# Designing a nanobody against a HEPN domain protein

The target, a bacterial HEPN domain-containing protein: MMPHEEWLIKAEHDLQAAVMLKSNSNLLDTSVYHTQQCAEKALKAFLVYHKREIEKTHHLKPLLDACSAIDHEFFILKKDVIFLSPFAAEFRYPGECLIPDESDVMSAITSAEKILYFIKRKFL

The starting nanobody (both chains are numbered sequentially): EVQLQASGGGLVQAGGSLRLSCAASRSSLRLSLMGWYRQAPGKQRELVASIYYTGYAEYPDSVKGRFAISRDNAENTVYLQMNSLKPEDTAVYYCNTIGFGLGEFWGQGTQVTVSS

Folding the sequences together gives this model.
């Protein structure tokens, strides 16, 4: 299996997790975390395919910038990347509370899907 | 592994309606991106609708407001409701999917002919 395909499989697993978790109102924050992870891994898959070194980062914006340097069409993902960026769990600080509602979760899943399938199309 | 069966095409008068359906073999639709494309003679294939797992749909301006895509995830089926049809909508319509863990798959297409 090619290295970029391994990253895509992991991204797809994160999307599956987000969808499963959205049905439990106590786990909506965990659900959106997995939407961010899906996007992160999909962007990393593209960079690996083009033989770029990937930084050990959870920040989506640098990953999107690196992808855009290869293929300008990645600009269309900017709004989705901005929307998903705060959902990385390790960027939460004490006293800060972002509790997504069901609408936020559905929007996050849609944004992760848009990023994932945009990138998968590049390999077809 | 994924087979797409498109149906519902035919001949219709301008201003009429048609509903296309596309059934996929098993698991391909659960988290897949589904879409409808069309190709008129001498033209490039163009997207006419896409729909994500969440039901979020996208359309080009040429069909927005006239076409509606929907999906039934339990039946692995996607539909395209085409209203206010124009002669310019005459084309072969293809359903497609980008499957979860899968490549891109295309149906064989169904002819839609809109007469004036």

Every structure and effect here is predicted, and none rests on binding measurements.

## CDR2 and the neighbouring loops

The binder's Tyr56 rests on the target's Thr110, while its Glu58 grazes the target's Lys114. Does the Tyr56Asn and Glu58Phe mutant bind more tightly or more loosely than the starting design? Far more loosely, by prediction, and with no reliable placement. Losing the ring or the acid near that lysine could be responsible.

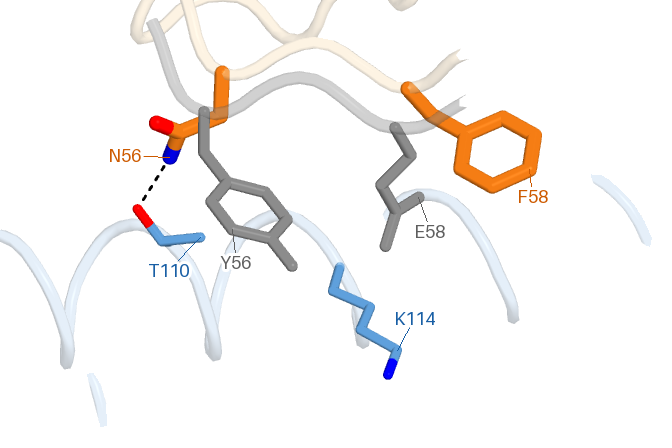
Tyr56Asn and Glu58Phe near Thr110 and Lys114, with old side chains gray, new ones orange and target residues blue. These views use one predicted model apiece and draw its polar contacts as dashes; the text follows the consensus of the predictions, so the two can differ.

The binder's Tyr52 lies against the target's Glu113, Lys114 and Tyr117, and its Gly99 backbone hydrogen-bonds to the target's Lys120. What do Tyr52Glu and Gly99Arg do? Predicted binding falls sharply, leaving the pose uncertain. Each new charge may be repelled by a like charge on the target.

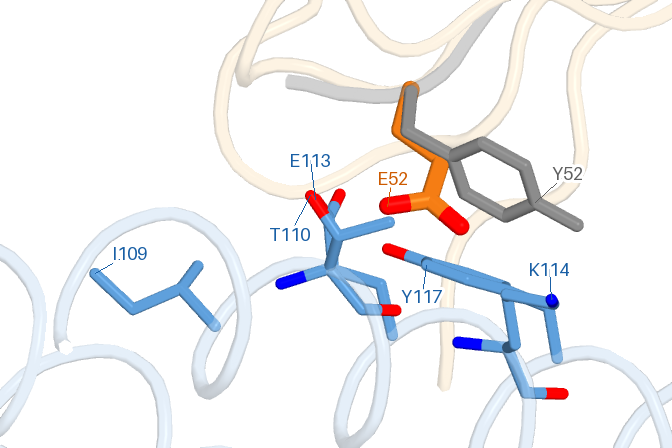
Tyr52Glu, laid onto the earlier pose, near the target's Glu113, Lys114 and Tyr117.

In CDR1, Leu31 touches the target's Gln16 and Val19 and hydrogen-bonds through its backbone to Tyr117, which the binder's Leu33 also touches. Do Leu31Phe and Leu33Phe improve or spoil binding? They are predicted to spoil it. Those contacts survive and Phe33 reaches the target's Arg121, but the binder's Phe100 shifts from the target's Leu15 and Gln16 toward Ile9 and His13. The bulkier rings may displace neighbouring loops.

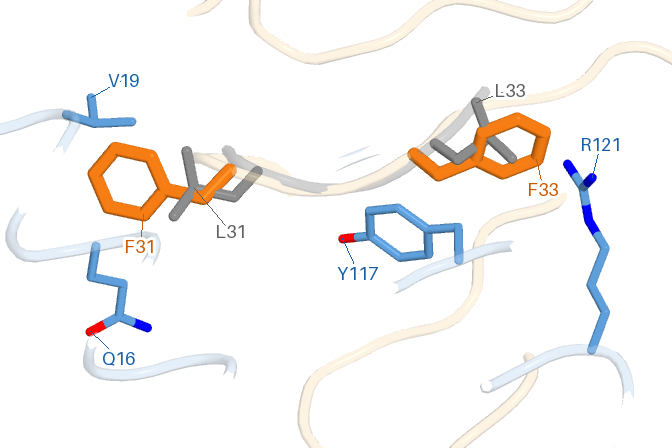
Leu31Phe and Leu33Phe beside the target's Gln16, Val19, Tyr117 and Arg121.

## CDR3 and the target's helices

The binder's Phe100 contacts the target's Glu12, Leu15 and Gln16, and its Glu104 meets the target's Leu124. Is it true that Phe100Leu with Glu104Gln binds less tightly? No, it is predicted to bind more tightly, and becomes the working design. Leu100 keeps Glu12 and Gln16, while Gln104 keeps Leu124. The smaller leucine may fit more easily, though the contacts do not explain the gain.

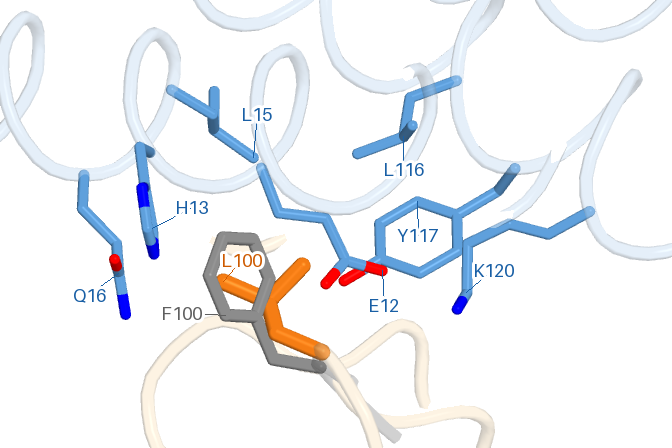
Phe100Leu beside the target's Glu12, Leu15 and Gln16.

The binder's Leu100 now meets the target's Glu12 and Gln16, with its Tyr52 still against Glu113, Lys114 and Tyr117. Is binding preserved, improved or reduced by Tyr52Lys and Leu100Ile? It is greatly reduced in the prediction, with no dependable pose. Lysine may replace the flat ring poorly, and isoleucine's branching near the backbone may crowd the loop.

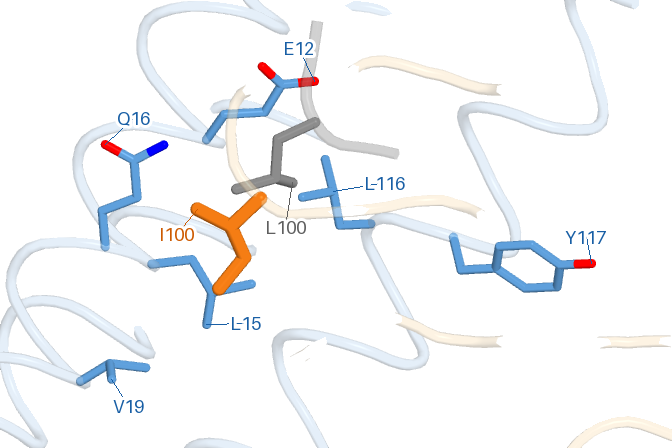
Leu100Ile near the target's Glu12, Leu15 and Gln16.

The binder's Ile98 nestles among the target's Tyr117, Arg121 and Leu124. Does Ile98Asp compromise binding? Yes, severely, according to the prediction, and no clear arrangement emerges. Despite the nearby arginine, this site appears to need hydrophobic packing, which a short acid cannot supply.

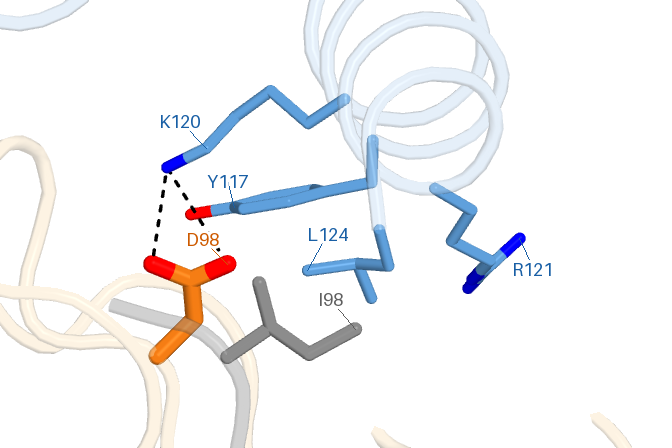
Ile98Asp near the target's Tyr117, Lys120, Arg121 and Leu124.

## CDR1 and CDR2 around the target's Glu113

The binder's Ser32 only brushes the target's Tyr117, and its Gln104 touches Leu124. Do Ser32Phe and the reversion Gln104Glu tighten or loosen binding? They are predicted to tighten it, and both enter the working design. Phe32 spans the target's Glu12, Leu15, Gln16, Glu113 and Tyr117, while Glu104 retains Leu124. The binder's Leu31 loses its contacts, but its Leu33 and Tyr37 gain hydrogen bonds to the target's Glu113 and Arg121, respectively. The ring plausibly fills space between helices, though neither edit is tested alone.

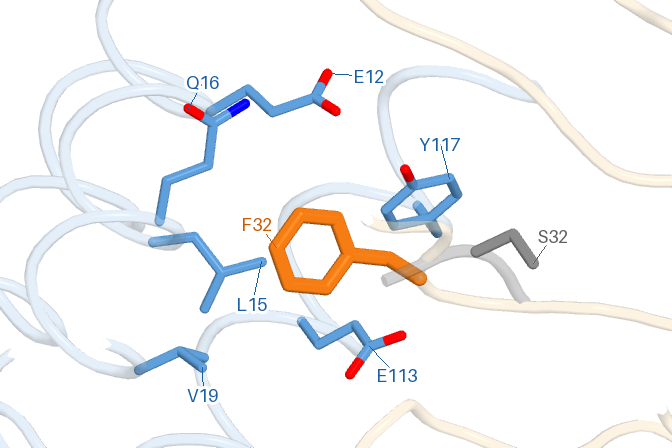
Ser32Phe among the target's Glu12, Leu15, Gln16, Val19, Glu113 and Tyr117.

Alongside its backbone bond to the target's Glu113, the binder's Leu33 leans on Tyr117. What is the impact of Leu33Ala? Predicted binding drops steeply. Alanine keeps both contacts, but the binder's Phe32 loses the target's Glu12 and Tyr117, and its Arg30 loses Val19. Leucine may brace CDR1 in position.

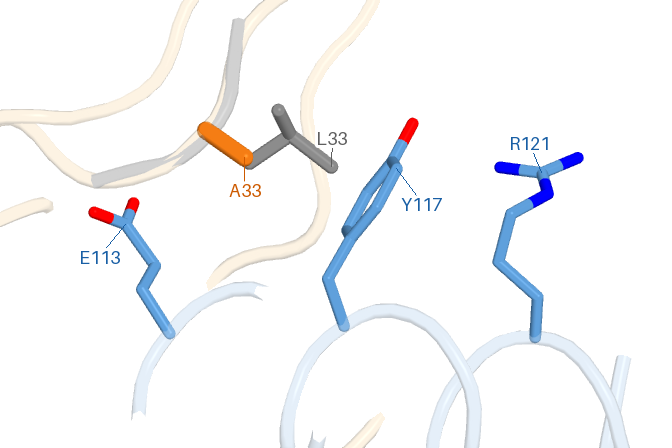
Leu33Ala near the target's Glu113, Tyr117 and Arg121.

The binder's Tyr52 now covers the target's Glu113 and Lys114. Does Tyr52Asn help or harm? It does great harm to predicted binding, and the placement becomes unreliable. This lone edit suggests that a small polar group cannot replace the ring's broad surface.

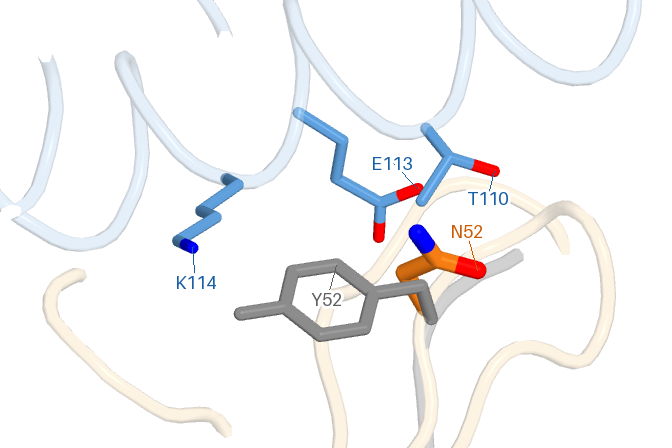
Tyr52Asn, laid onto the earlier pose, near the target's Thr110, Glu113 and Lys114.

The binder's Phe32 bridges the target's Leu15 and Tyr117, and its Tyr53 touches Val19 while bonding through the backbone to Glu113. Is it true that Phe32Leu with Tyr53Ala weakens binding? Yes, greatly, by prediction, with no trustworthy pose. Both edits remove rings, so lost packing is a likely cause.

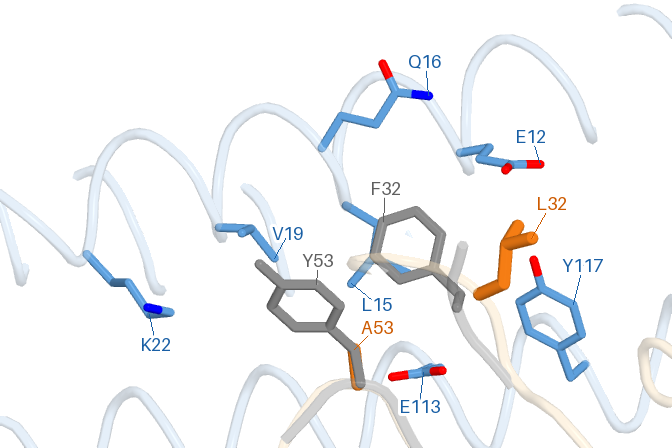
Phe32Leu and Tyr53Ala, laid onto the earlier pose, near the target's Leu15, Val19, Glu113 and Tyr117.

With the binder's Phe32 between those helices and its Tyr56 on the target's Thr110, is binding preserved, improved or reduced by Phe32Leu and Tyr56Gly? Predicted binding is much reduced, and the pose is again unsettled. Leucine may underfill its site while glycine leaves the threonine bare, but their effects cannot be separated.

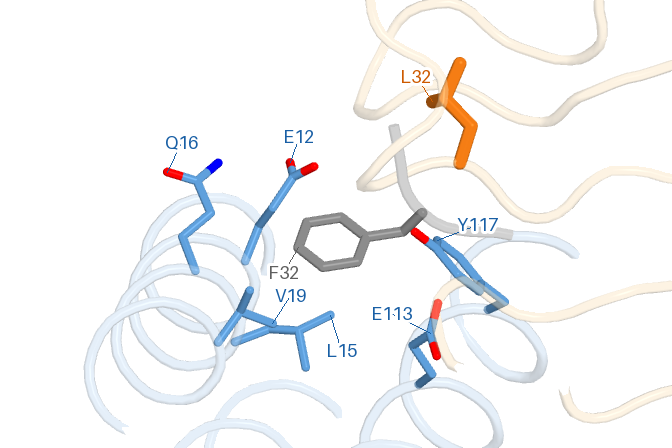
Phe32Leu near the target's Leu15, Gln16, Glu113 and Tyr117.

Does changing only that bridging residue, with Phe32Pro, compromise binding? Yes, heavily, in the model, which cannot place the mutant with certainty. Proline lacks the ring's reach and constrains the backbone, and either could disrupt CDR1.

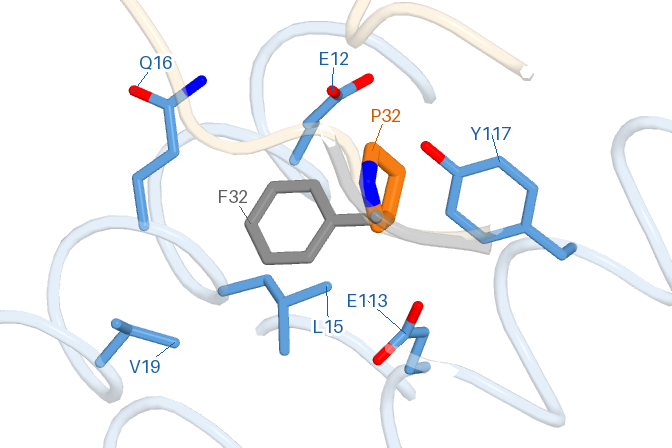
Phe32Pro, laid onto the earlier pose, near the target's Leu15, Gln16, Glu113 and Tyr117.

## CDR3 and CDR2 at the flanks

The binder's Asn96 hydrogen-bonds to the target's Arg121, and its Leu102 sits among the target's Glu5, Leu8, Lys120, Phe123 and Leu124. Do Asn96Trp and Leu102Phe tighten or loosen binding? They are predicted to loosen it greatly, leaving no convincing pose. Either larger side chain may overfill its site.

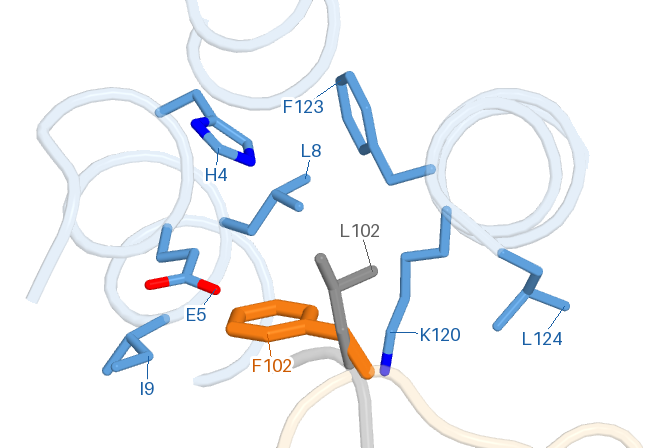
Leu102Phe near the target's Glu5, Leu8, Lys120, Phe123 and Leu124.

The binder's Tyr52 and Tyr53 both meet the target's Glu113, and also touch Lys114 and Val19, respectively. What is the effect of Tyr52Pro with Tyr53His? Computed binding decreases markedly, and the placement is doubtful. As with the other replacements of Tyr52, losing its ring may be enough, so histidine's effect is unknown.

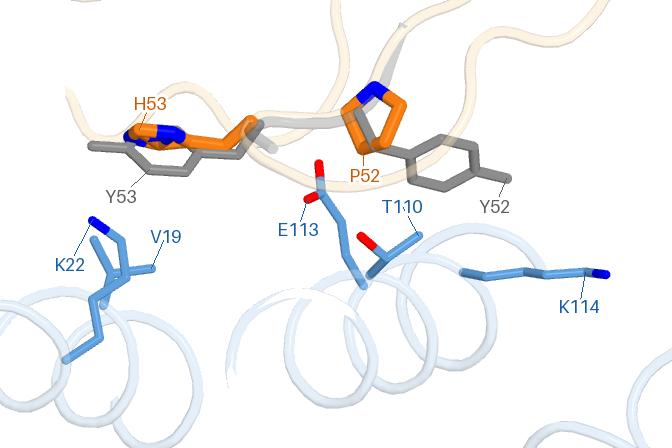
Tyr52Pro and Tyr53His, laid onto the earlier pose, near the target's Val19, Glu113 and Lys114.

The binder's Leu102 occupies the target's patch around Leu8 and Phe123, and its Glu104 touches Leu124. Do Leu102Asp and Glu104Gln improve or spoil binding? They are predicted to spoil it badly. Gln104 keeps its contact, but Asp102 finds no lasting partner, and the binder's Tyr37 and Asn96 lose their bonds to the target's Arg121. Since glutamine is tolerated earlier, the acid on a hydrophobic patch is the likelier cause.

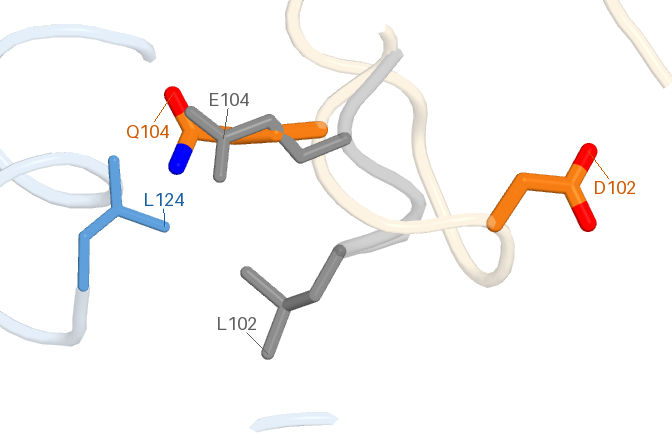
Leu102Asp and Glu104Gln, with the old binder laid onto the new pose, near the target's Leu124.

The binder's Leu33 meets the target's Glu113 and Tyr117, and its Asn96 bonds to Arg121. Is it true that Leu33Phe with Asn96Ser binds less tightly? Yes, far less tightly, by prediction. Phe33 keeps its contacts, but Ser96 holds none steadily, and the binder's Leu102 loses the target's Glu5. Serine may be too short, or the ring too bulky.

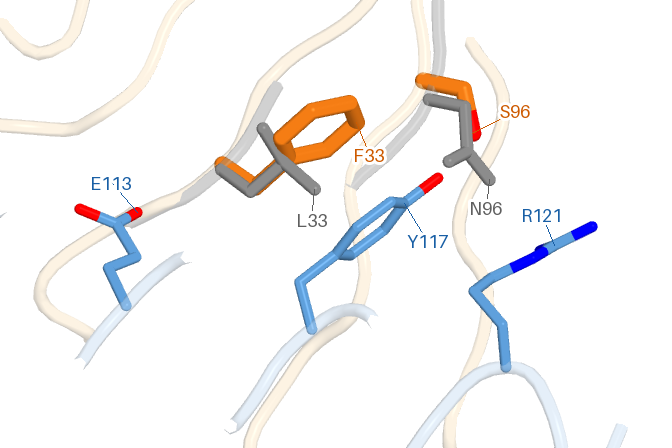
Leu33Phe and Asn96Ser near the target's Glu113, Tyr117 and Arg121.

The binder's Leu100 now lies against the target's Ile9 and Glu12, with its Glu104 on Leu124. Is binding preserved, improved or reduced by Leu100Val and Glu104Ala? The model has it strongly reduced. Val100 keeps both neighbours, Ala104 scarcely reaches Leu124, and the binder's Tyr37 and Asn96 again lose Arg121. The shorter side chains may let CDR3 shift.

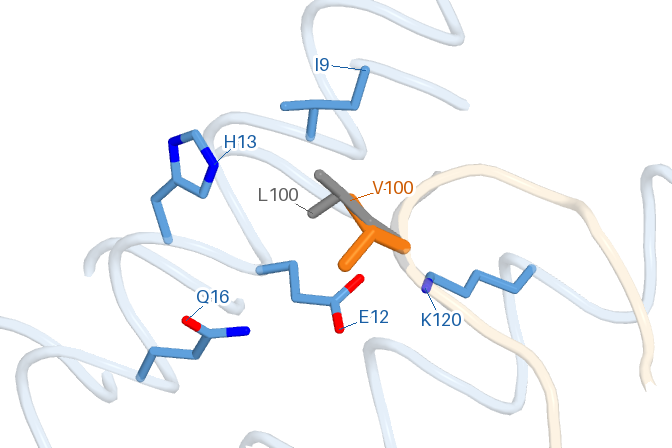
Leu100Val near the target's Ile9 and Glu12.

The binder's Thr54 touches the target's Met106 and Ile109 and hydrogen-bonds to Thr110. Does Thr54Tyr compromise binding? No, it is a predicted improvement and joins the working design. Tyr54 gives up the hydrogen bond, keeps Met106 and Ile109, and reaches the target's Lys22. The binder's Leu29 and Arg30 also engage the target's Gln16, and its Phe32 trades Glu12 for Val19. Broader packing probably outweighs the lost bond.

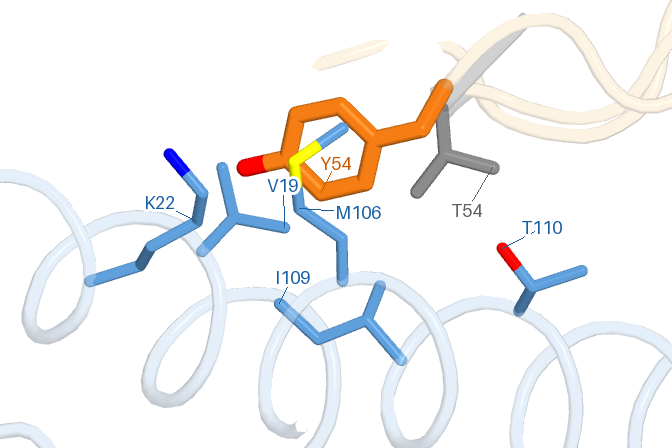
Thr54Tyr near the target's Lys22, Met106, Ile109 and Thr110.

The binder's Gly99 backbone bonds to the target's Lys120, and its Leu100 touches Ile9 and Glu12. Do Gly99Tyr and Leu100Ile give tighter or looser binding? Much looser, by prediction, with no secure pose. The loop may need glycine's flexibility, or may dislike isoleucine's branching.

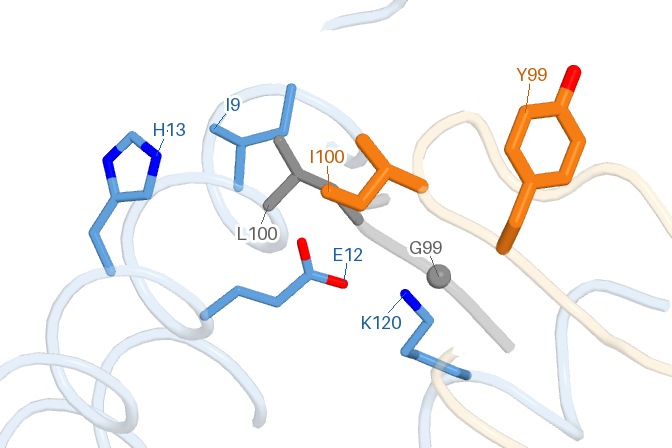
Gly99Tyr and Leu100Ile near the target's Ile9, Glu12, His13 and Lys120.

## The whole interface

The best design carries Ser32Phe, Thr54Tyr and Phe100Leu. It has a confidently modelled interface and is predicted to bind far better than the start.

Its sequence: EVQLQASGGGLVQAGGSLRLSCAASRSSLRLFLMGWYRQAPGKQRELVASIYYYGYAEYPDSVKGRFAISRDNAENTVYLQMNSLKPEDTAVYYCNTIGLGLGEFWGQGTQVTVSS

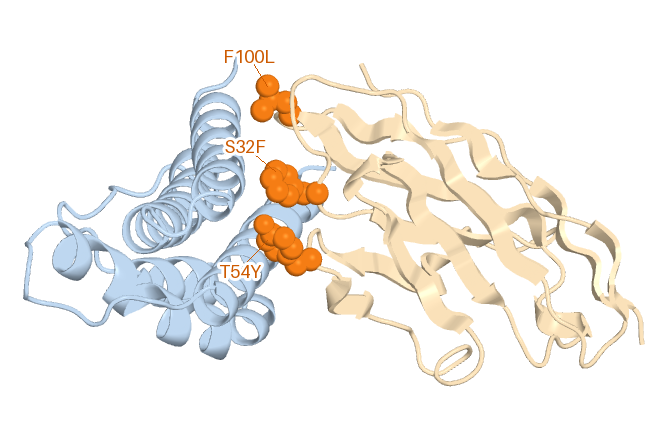
The final complex, with the target pale blue, the binder pale orange and side chains that differ from the start as orange spheres.

The predictions favor broad aromatic contacts across this target's helices. The binder's Phe32 bridges the target's Leu15 and Tyr117, its Tyr52 covers Glu113 and Lys114, and its Tyr54 reaches Lys22, Met106 and Ile109. They also favor medium-sized hydrophobic side chains: the binder's Leu33 against the target's Tyr117, and its Ile98 between Tyr117 and Leu124.

On the weaker evidence of paired edits, they favor keeping the binder's Tyr53, Tyr56, Asn96 and Gly99, with leucine at 100 beside the target's Ile9 and at 102 beside Leu8 and Phe123. Position 104 accepts glutamate or glutamine. The predictions argue against acids on the hydrophobic patches, removing the rings at 32 or 52, shrinking Leu33, and adding bulk at 33, 99 or 102.